Client: A phenylalanine sits in a loop of my target, a peptidase S58-like protein from Pseudonocardiaceae, and a minibinder is modelled against it.

Target sequence: MLLGRVAGAVVVPAPGGMAVGVDTRGAPIGTRELDLLDPSALVQRVHAVVLSESPSTPNGVVRWLAERGHGFPVDGGVVPIVCGAAVGAPGEDVGYAACEAAVEGVPPAVVLIGDRAAALVVVDADLDKAGCRRVAMSAQDGLVRAGVRVPSTVFALATGVATGTPLDELCTAAAKDVFRALA

Starting binder: MKMTEEELRKYVKEKVKTFKKGLKEAGIKPKTKKEKMWVYSRLILELLKGPGDIELILEIAKEYKDTLN

Consultant: That is target Phe72, near Leu42, Val74 and Val79. The binder faces them with its second and third helices. Every structure and outcome here is computed, with no binding measurements behind it.

Client: Take the binder replacements Tyr40His + Leu47Phe, both in helix 2. Tyr40 rests on target Val74, and Leu47 grazes target Leu42. Better, worse or equivalent?

Consultant: Equivalent in the prediction, so the start remains the baseline. His40 has no stable contact and Phe47 still only grazes Leu42. Binder Met37 loses its contacts, while binder Gly50 gains a backbone hydrogen bond to Leu42, which may compensate.

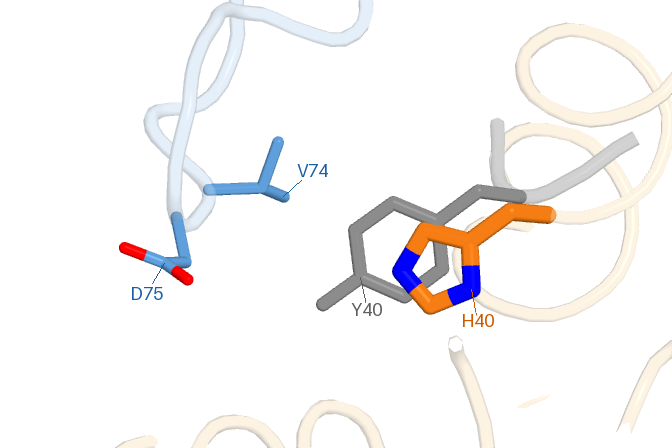
Tyr40His near Val74 and Asp75, with the old side chain gray, the new one orange and target residues blue. The close-ups each come from a single predicted structure, whose polar contacts are dashed; the text counts only contacts that most of the models share.

Client: Thr67, in helix 3, has no lasting target contact. True or false: Thr67Ser would favor binding.

Consultant: True, as modelled, and it becomes the baseline. Ser67 makes no contact either, but binder Tyr40 now hydrogen-bonds to the backbone of target Asp75, and binder Ile44 reaches Phe72. Some contacts lapse, so the benefit may come from subtle resettling.

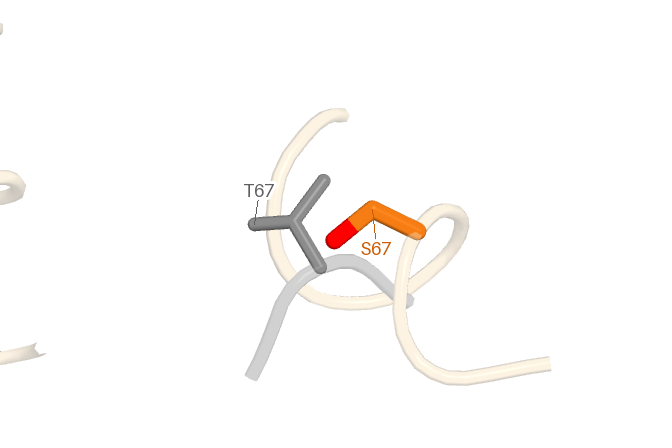
Thr67Ser, with no target residue close enough to draw.

Client: Met37, in helix 2, lies against target Gly77. Tighter or looser after Met37Trp?

Consultant: Predicted tighter, and we keep it. Trp37 covers target Val74, Gly76 and Gly77. Glycines leave the backbone accessible, which probably suits a broad, flat ring.

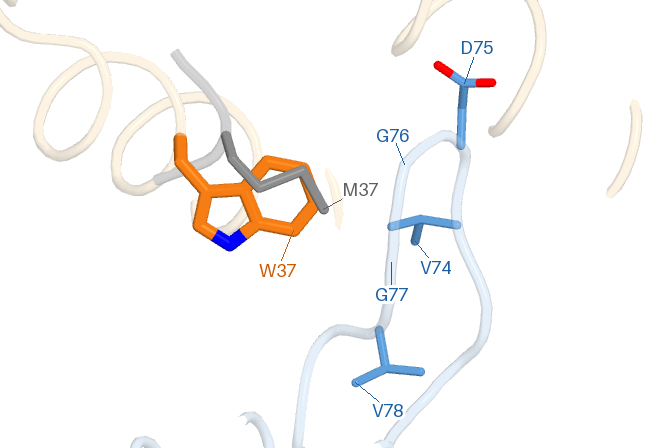
Met37Trp beside the target loop from Val74 to Val78.

Client: Val39, in the same helix, makes no regular target contact. Is binding lower or higher after Val39Ala?

Consultant: Higher by computation, so it joins the baseline. The contacts are unchanged and offer no explanation, though alanine generally suits helices better than valine.

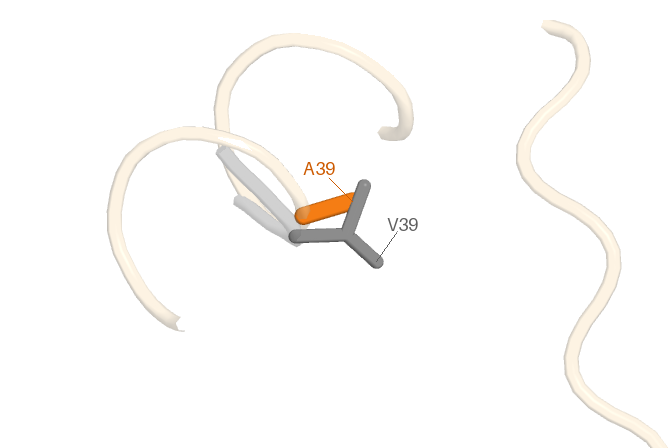
Val39Ala, with no target residue nearby.

Client: Evaluate Lys49Ile + Leu58Ile. Lys49, in helix 2, touches target Asp35 and Leu36, here with a salt bridge to Asp35. Leu58, in helix 3, meets target Val74.

Consultant: A worse binder in the model, so the baseline stands. Ile49 keeps both neighbors without the salt bridge, while Ile58 only skims target Phe72, Pro73 and Asp75. Either loss could be responsible.

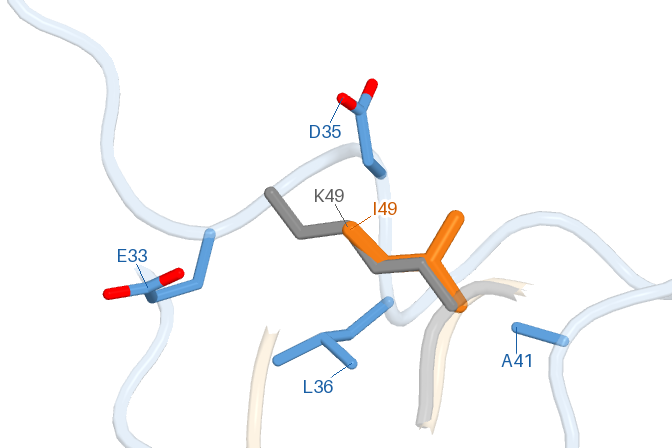
Lys49Ile near target Glu33, Asp35, Leu36 and Ala41.

Client: Leu48, in helix 2, nestles among target Leu42, Val43 and Phe72, with a backbone hydrogen bond to Leu42. Ile54, in helix 3, touches Leu42 and Phe72. True or false: Leu48Lys + Ile54Leu would favor binding.

Consultant: False; predicted binding is far worse, and we discard it. No reliable pose emerges. Putting a charge among hydrophobic groups is a plausible cause, but neither replacement is isolated.

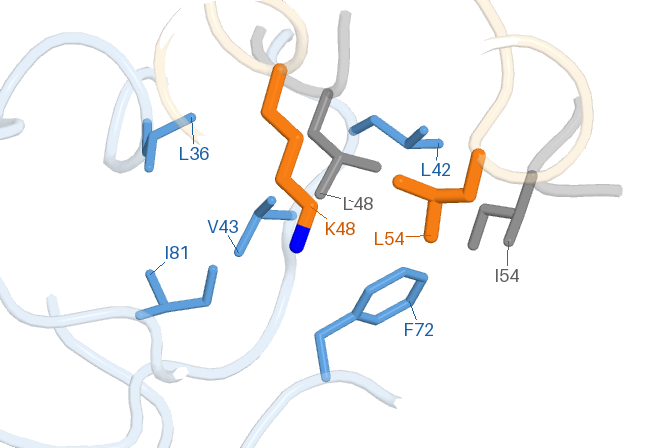
Leu48Lys + Ile54Leu near target Leu42, Val43 and Phe72.

Client: Now Lys49Ile + Asp53Glu. Lys49 still pairs with Asp35 and touches Leu36, while Asp53, in a binder loop, has no settled contact. Tighter or looser?

Consultant: Tighter in the prediction, and both enter the baseline. Ile49 sits against Asp35 and Leu36, and Glu53 brushes target Leu42. Neither gets sole credit, but the salt bridge looks dispensable, casting suspicion on Leu58Ile in the earlier design.

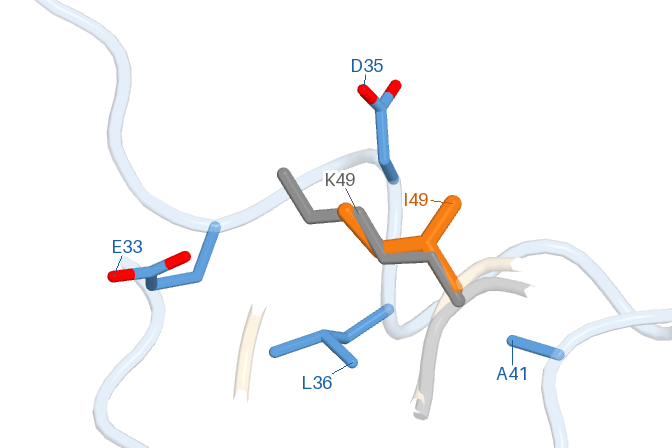
Lys49Ile beside target Asp35 and Leu36, with Glu33 and Ala41 also drawn.

Client: Ser41, in helix 2, touches target Val79. Lower or higher after Ser41Met?

Consultant: Neither; the computed result is essentially the same, so serine stays. Met41 also touches Val79, and its extra length apparently adds little.

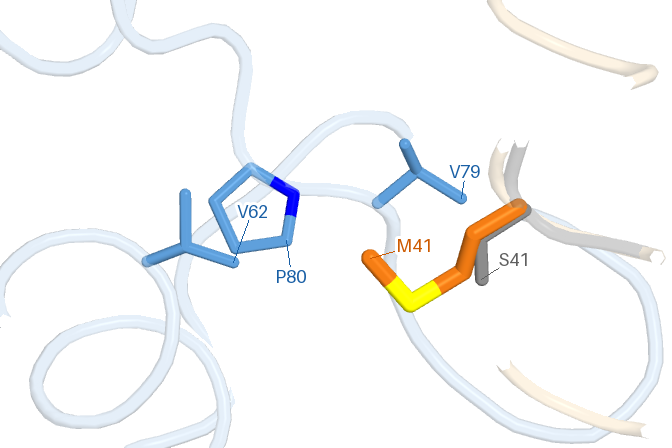
Ser41Met near target Val62, Val79 and Pro80.

Client: Ile44, in helix 2, bears on target Phe72 and Val74. How does Ile44Ala compare?

Consultant: A far worse binder, as modelled, and it is dropped. The binder has no dependable placement. A methyl group probably cannot fill the space against those hydrophobic side chains.

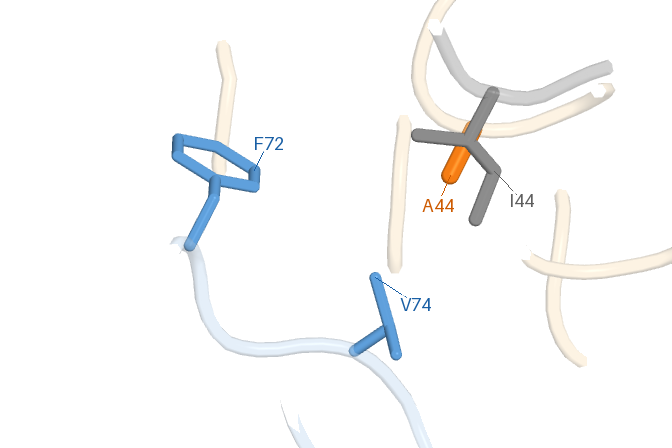
Ile44Ala opposite target Phe72 and Val74.

Client: Trp37 covers target Val74, Gly76 and Gly77. True or false: Trp37His would favor binding.

Consultant: False; it is expected to weaken binding, so tryptophan stays. His37 merely brushes target Val78. The smaller, more polar ring seems unable to span the loop.

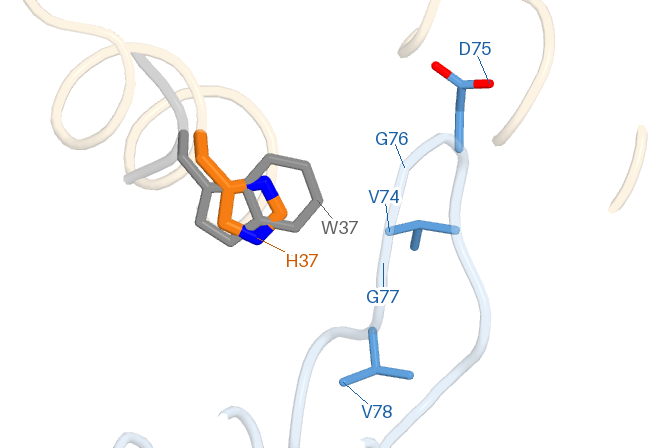
Trp37His beside target residues Val74 to Val78.

Client: Leu58 leans on target Val74. Tighter or looser after Leu58Phe?

Consultant: Predicted much looser, leaving the baseline alone. Phe58 still meets Val74. At target Asp75, binder Lys62 gains a salt bridge and binder Tyr40 loses its packing. These contacts hardly explain the drop; the ring may be too bulky.

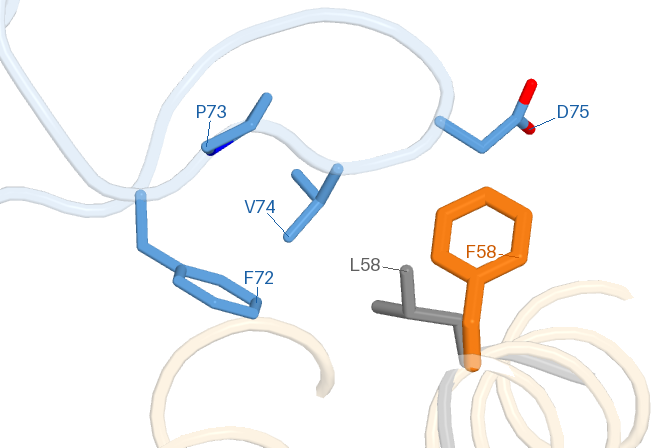
Leu58Phe near target Phe72, Pro73, Val74 and Asp75.

Client: Leu45, in helix 2, contacts target Leu36 and Val79. Lower or higher after Leu45Ile?

Consultant: Much lower in the model, so leucine is retained. Ile45 has the same partners, leaving the cause unclear. Branching closer to the backbone may spoil the fit or strain the helix.

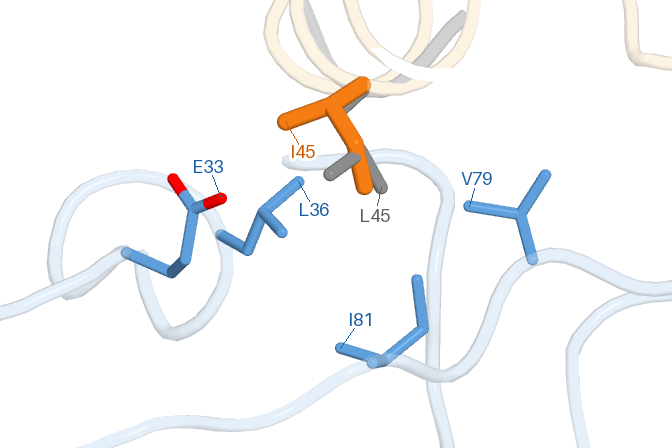
Leu45Ile among target Glu33, Leu36, Val79 and Ile81.

Client: Ala26, in helix 1, has no persistent target contact. Is Ala26Lys better, worse or equivalent?

Consultant: Better by prediction, and it is the new baseline. Lys26 also stays clear of the target, so the contacts don't tell us why.

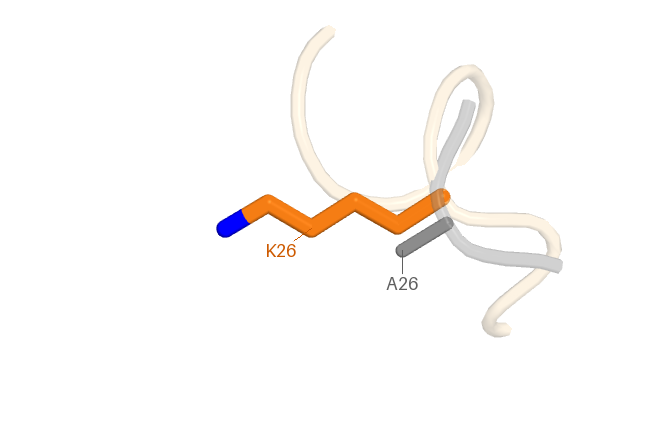
Ala26Lys, with no target residue within drawing range.

Client: Trp37 lies over target Val74, Gly76 and Gly77, and Leu58 also meets Val74. True or false: Trp37Gln + Leu58Asp would favor binding.

Consultant: False; modelled binding falls sharply, and we keep neither. Both new residues lack stable contacts, and binder Leu45 loses target Leu36. Polar groups presumably make poor cover for Val74, though the blame cannot be divided.

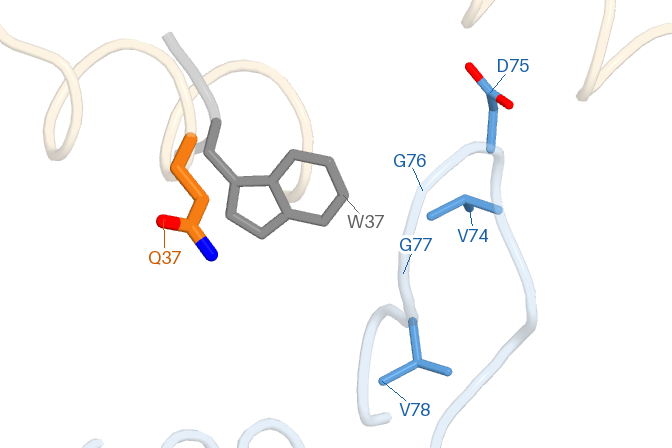
Trp37Gln alongside the target loop from Val74 to Val78.

Client: Glu53 brushes target Leu42, and Lys62, in helix 3, rests against target Asp75. Tighter or looser after Glu53Met + Lys62Asn?

Consultant: Far looser by computation, so the baseline holds. Neither new residue engages the target, and binder Trp37 loses its loop contacts. Binder Lys2 now meets target Gln44 and Asp128, suggesting a different seating. Losing the positive charge near Asp75 may contribute.

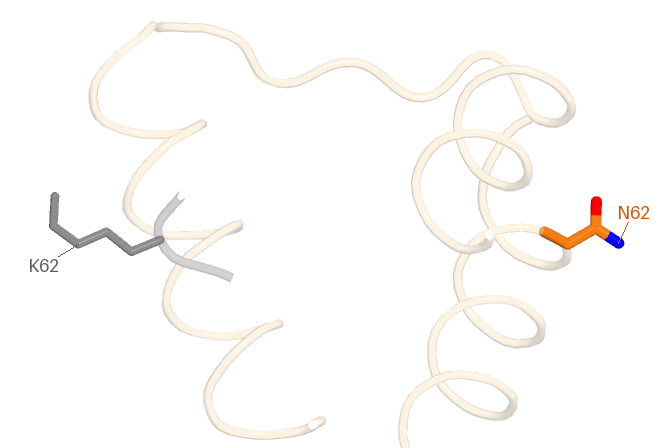
Lys62Asn, with the old binder laid onto the new pose and no target residue close enough to draw.

Client: Ile44 contacts target Phe72 and Val74, and Ile49 contacts target Asp35 and Leu36. Lower or higher after Ile44Glu + Ile49Arg?

Consultant: Predicted far lower, and both are rejected. The model finds no trustworthy pose. Since position 49 has accommodated lysine, I suspect the glutamate facing Phe72, though this design cannot separate them.

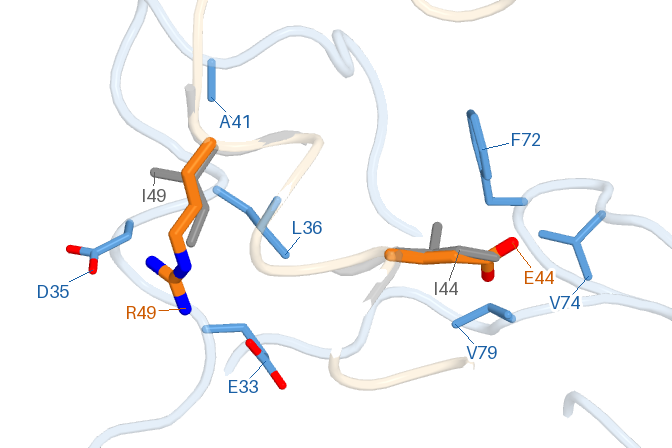
Ile44Glu + Ile49Arg laid onto the earlier pose, near target Asp35, Leu36, Phe72 and Val74.

Client: Evaluate Arg42Asn + Leu58Ala. Binder Arg42, in helix 2, forms a salt bridge with target Glu33, and Leu58 touches target Val74.

Consultant: A much worse binder in the prediction, so nothing carries forward. Both contacts vanish, and binder Leu45 loses target Leu36, although binder Ile54 gains target Leu42. The lost charge pair, the lost packing or both could explain it.

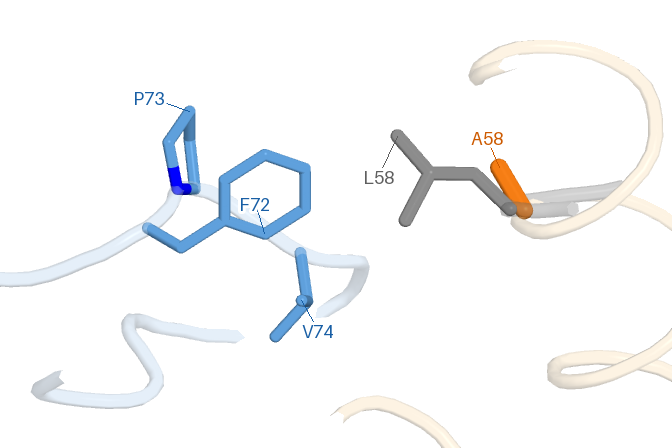
Leu58Ala near target Phe72, Pro73 and Val74.

Client: Leu48 sits among target Leu42, Val43 and Phe72, and Ile49 against Asp35 and Leu36. True or false: Leu48Arg + Ile49Val would favor binding.

Consultant: False; expected binding is far weaker, and the baseline stays. The binder shifts, with Arg48 hydrogen-bonding to the backbone of target Asp35 and Val49 to that of target Ser40. Binder Tyr40 loses Asp75. As with lysine, a charge at 48 probably suits the hydrophobic patch badly, though it again has a companion replacement.

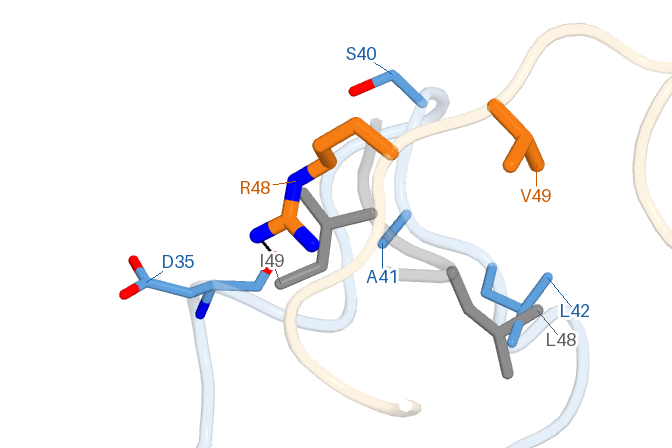
Leu48Arg + Ile49Val near target Asp35, Ser40, Ala41 and Leu42, with the old binder laid onto the new pose.

Client: Which design is best overall?

Consultant: The one carrying Ala26Lys + Met37Trp + Val39Ala + Lys49Ile + Asp53Glu + Thr67Ser. It is predicted to bind far better than the start, with a confidently modelled interface.

Final binder: MKMTEEELRKYVKEKVKTFKKGLKEKGIKPKTKKEKWWAYSRLILELLIGPGEIELILEIAKEYKDSLN

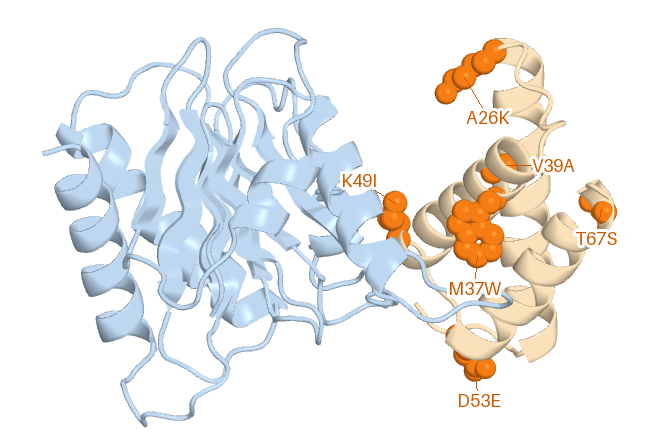
The final complex, with the target pale blue, the binder pale orange and side chains that differ from the start as orange spheres.

Client: What does this target want from a binder?

Consultant: The predictions favor a closely fitted hydrophobic face: binder Ile44 on target Phe72 and Val74, Leu45 on Leu36 and Val79, Leu48 among Leu42, Val43 and Phe72, and Leu58 on Val74. They also favor a broad ring, Trp37, over the glycine loop, and accept Ile49 beside Leu36.

Around that face, the best model places binder Arg42 against target Glu33, and Tyr40, Lys62 and Lys65 against target Asp75, though their separate contributions are untested. Position 41 takes serine or methionine. The predictions argue against shrinking 37 or 44, against charges at 44, 48 or 58, and against even modest changes of shape at 45 and 58.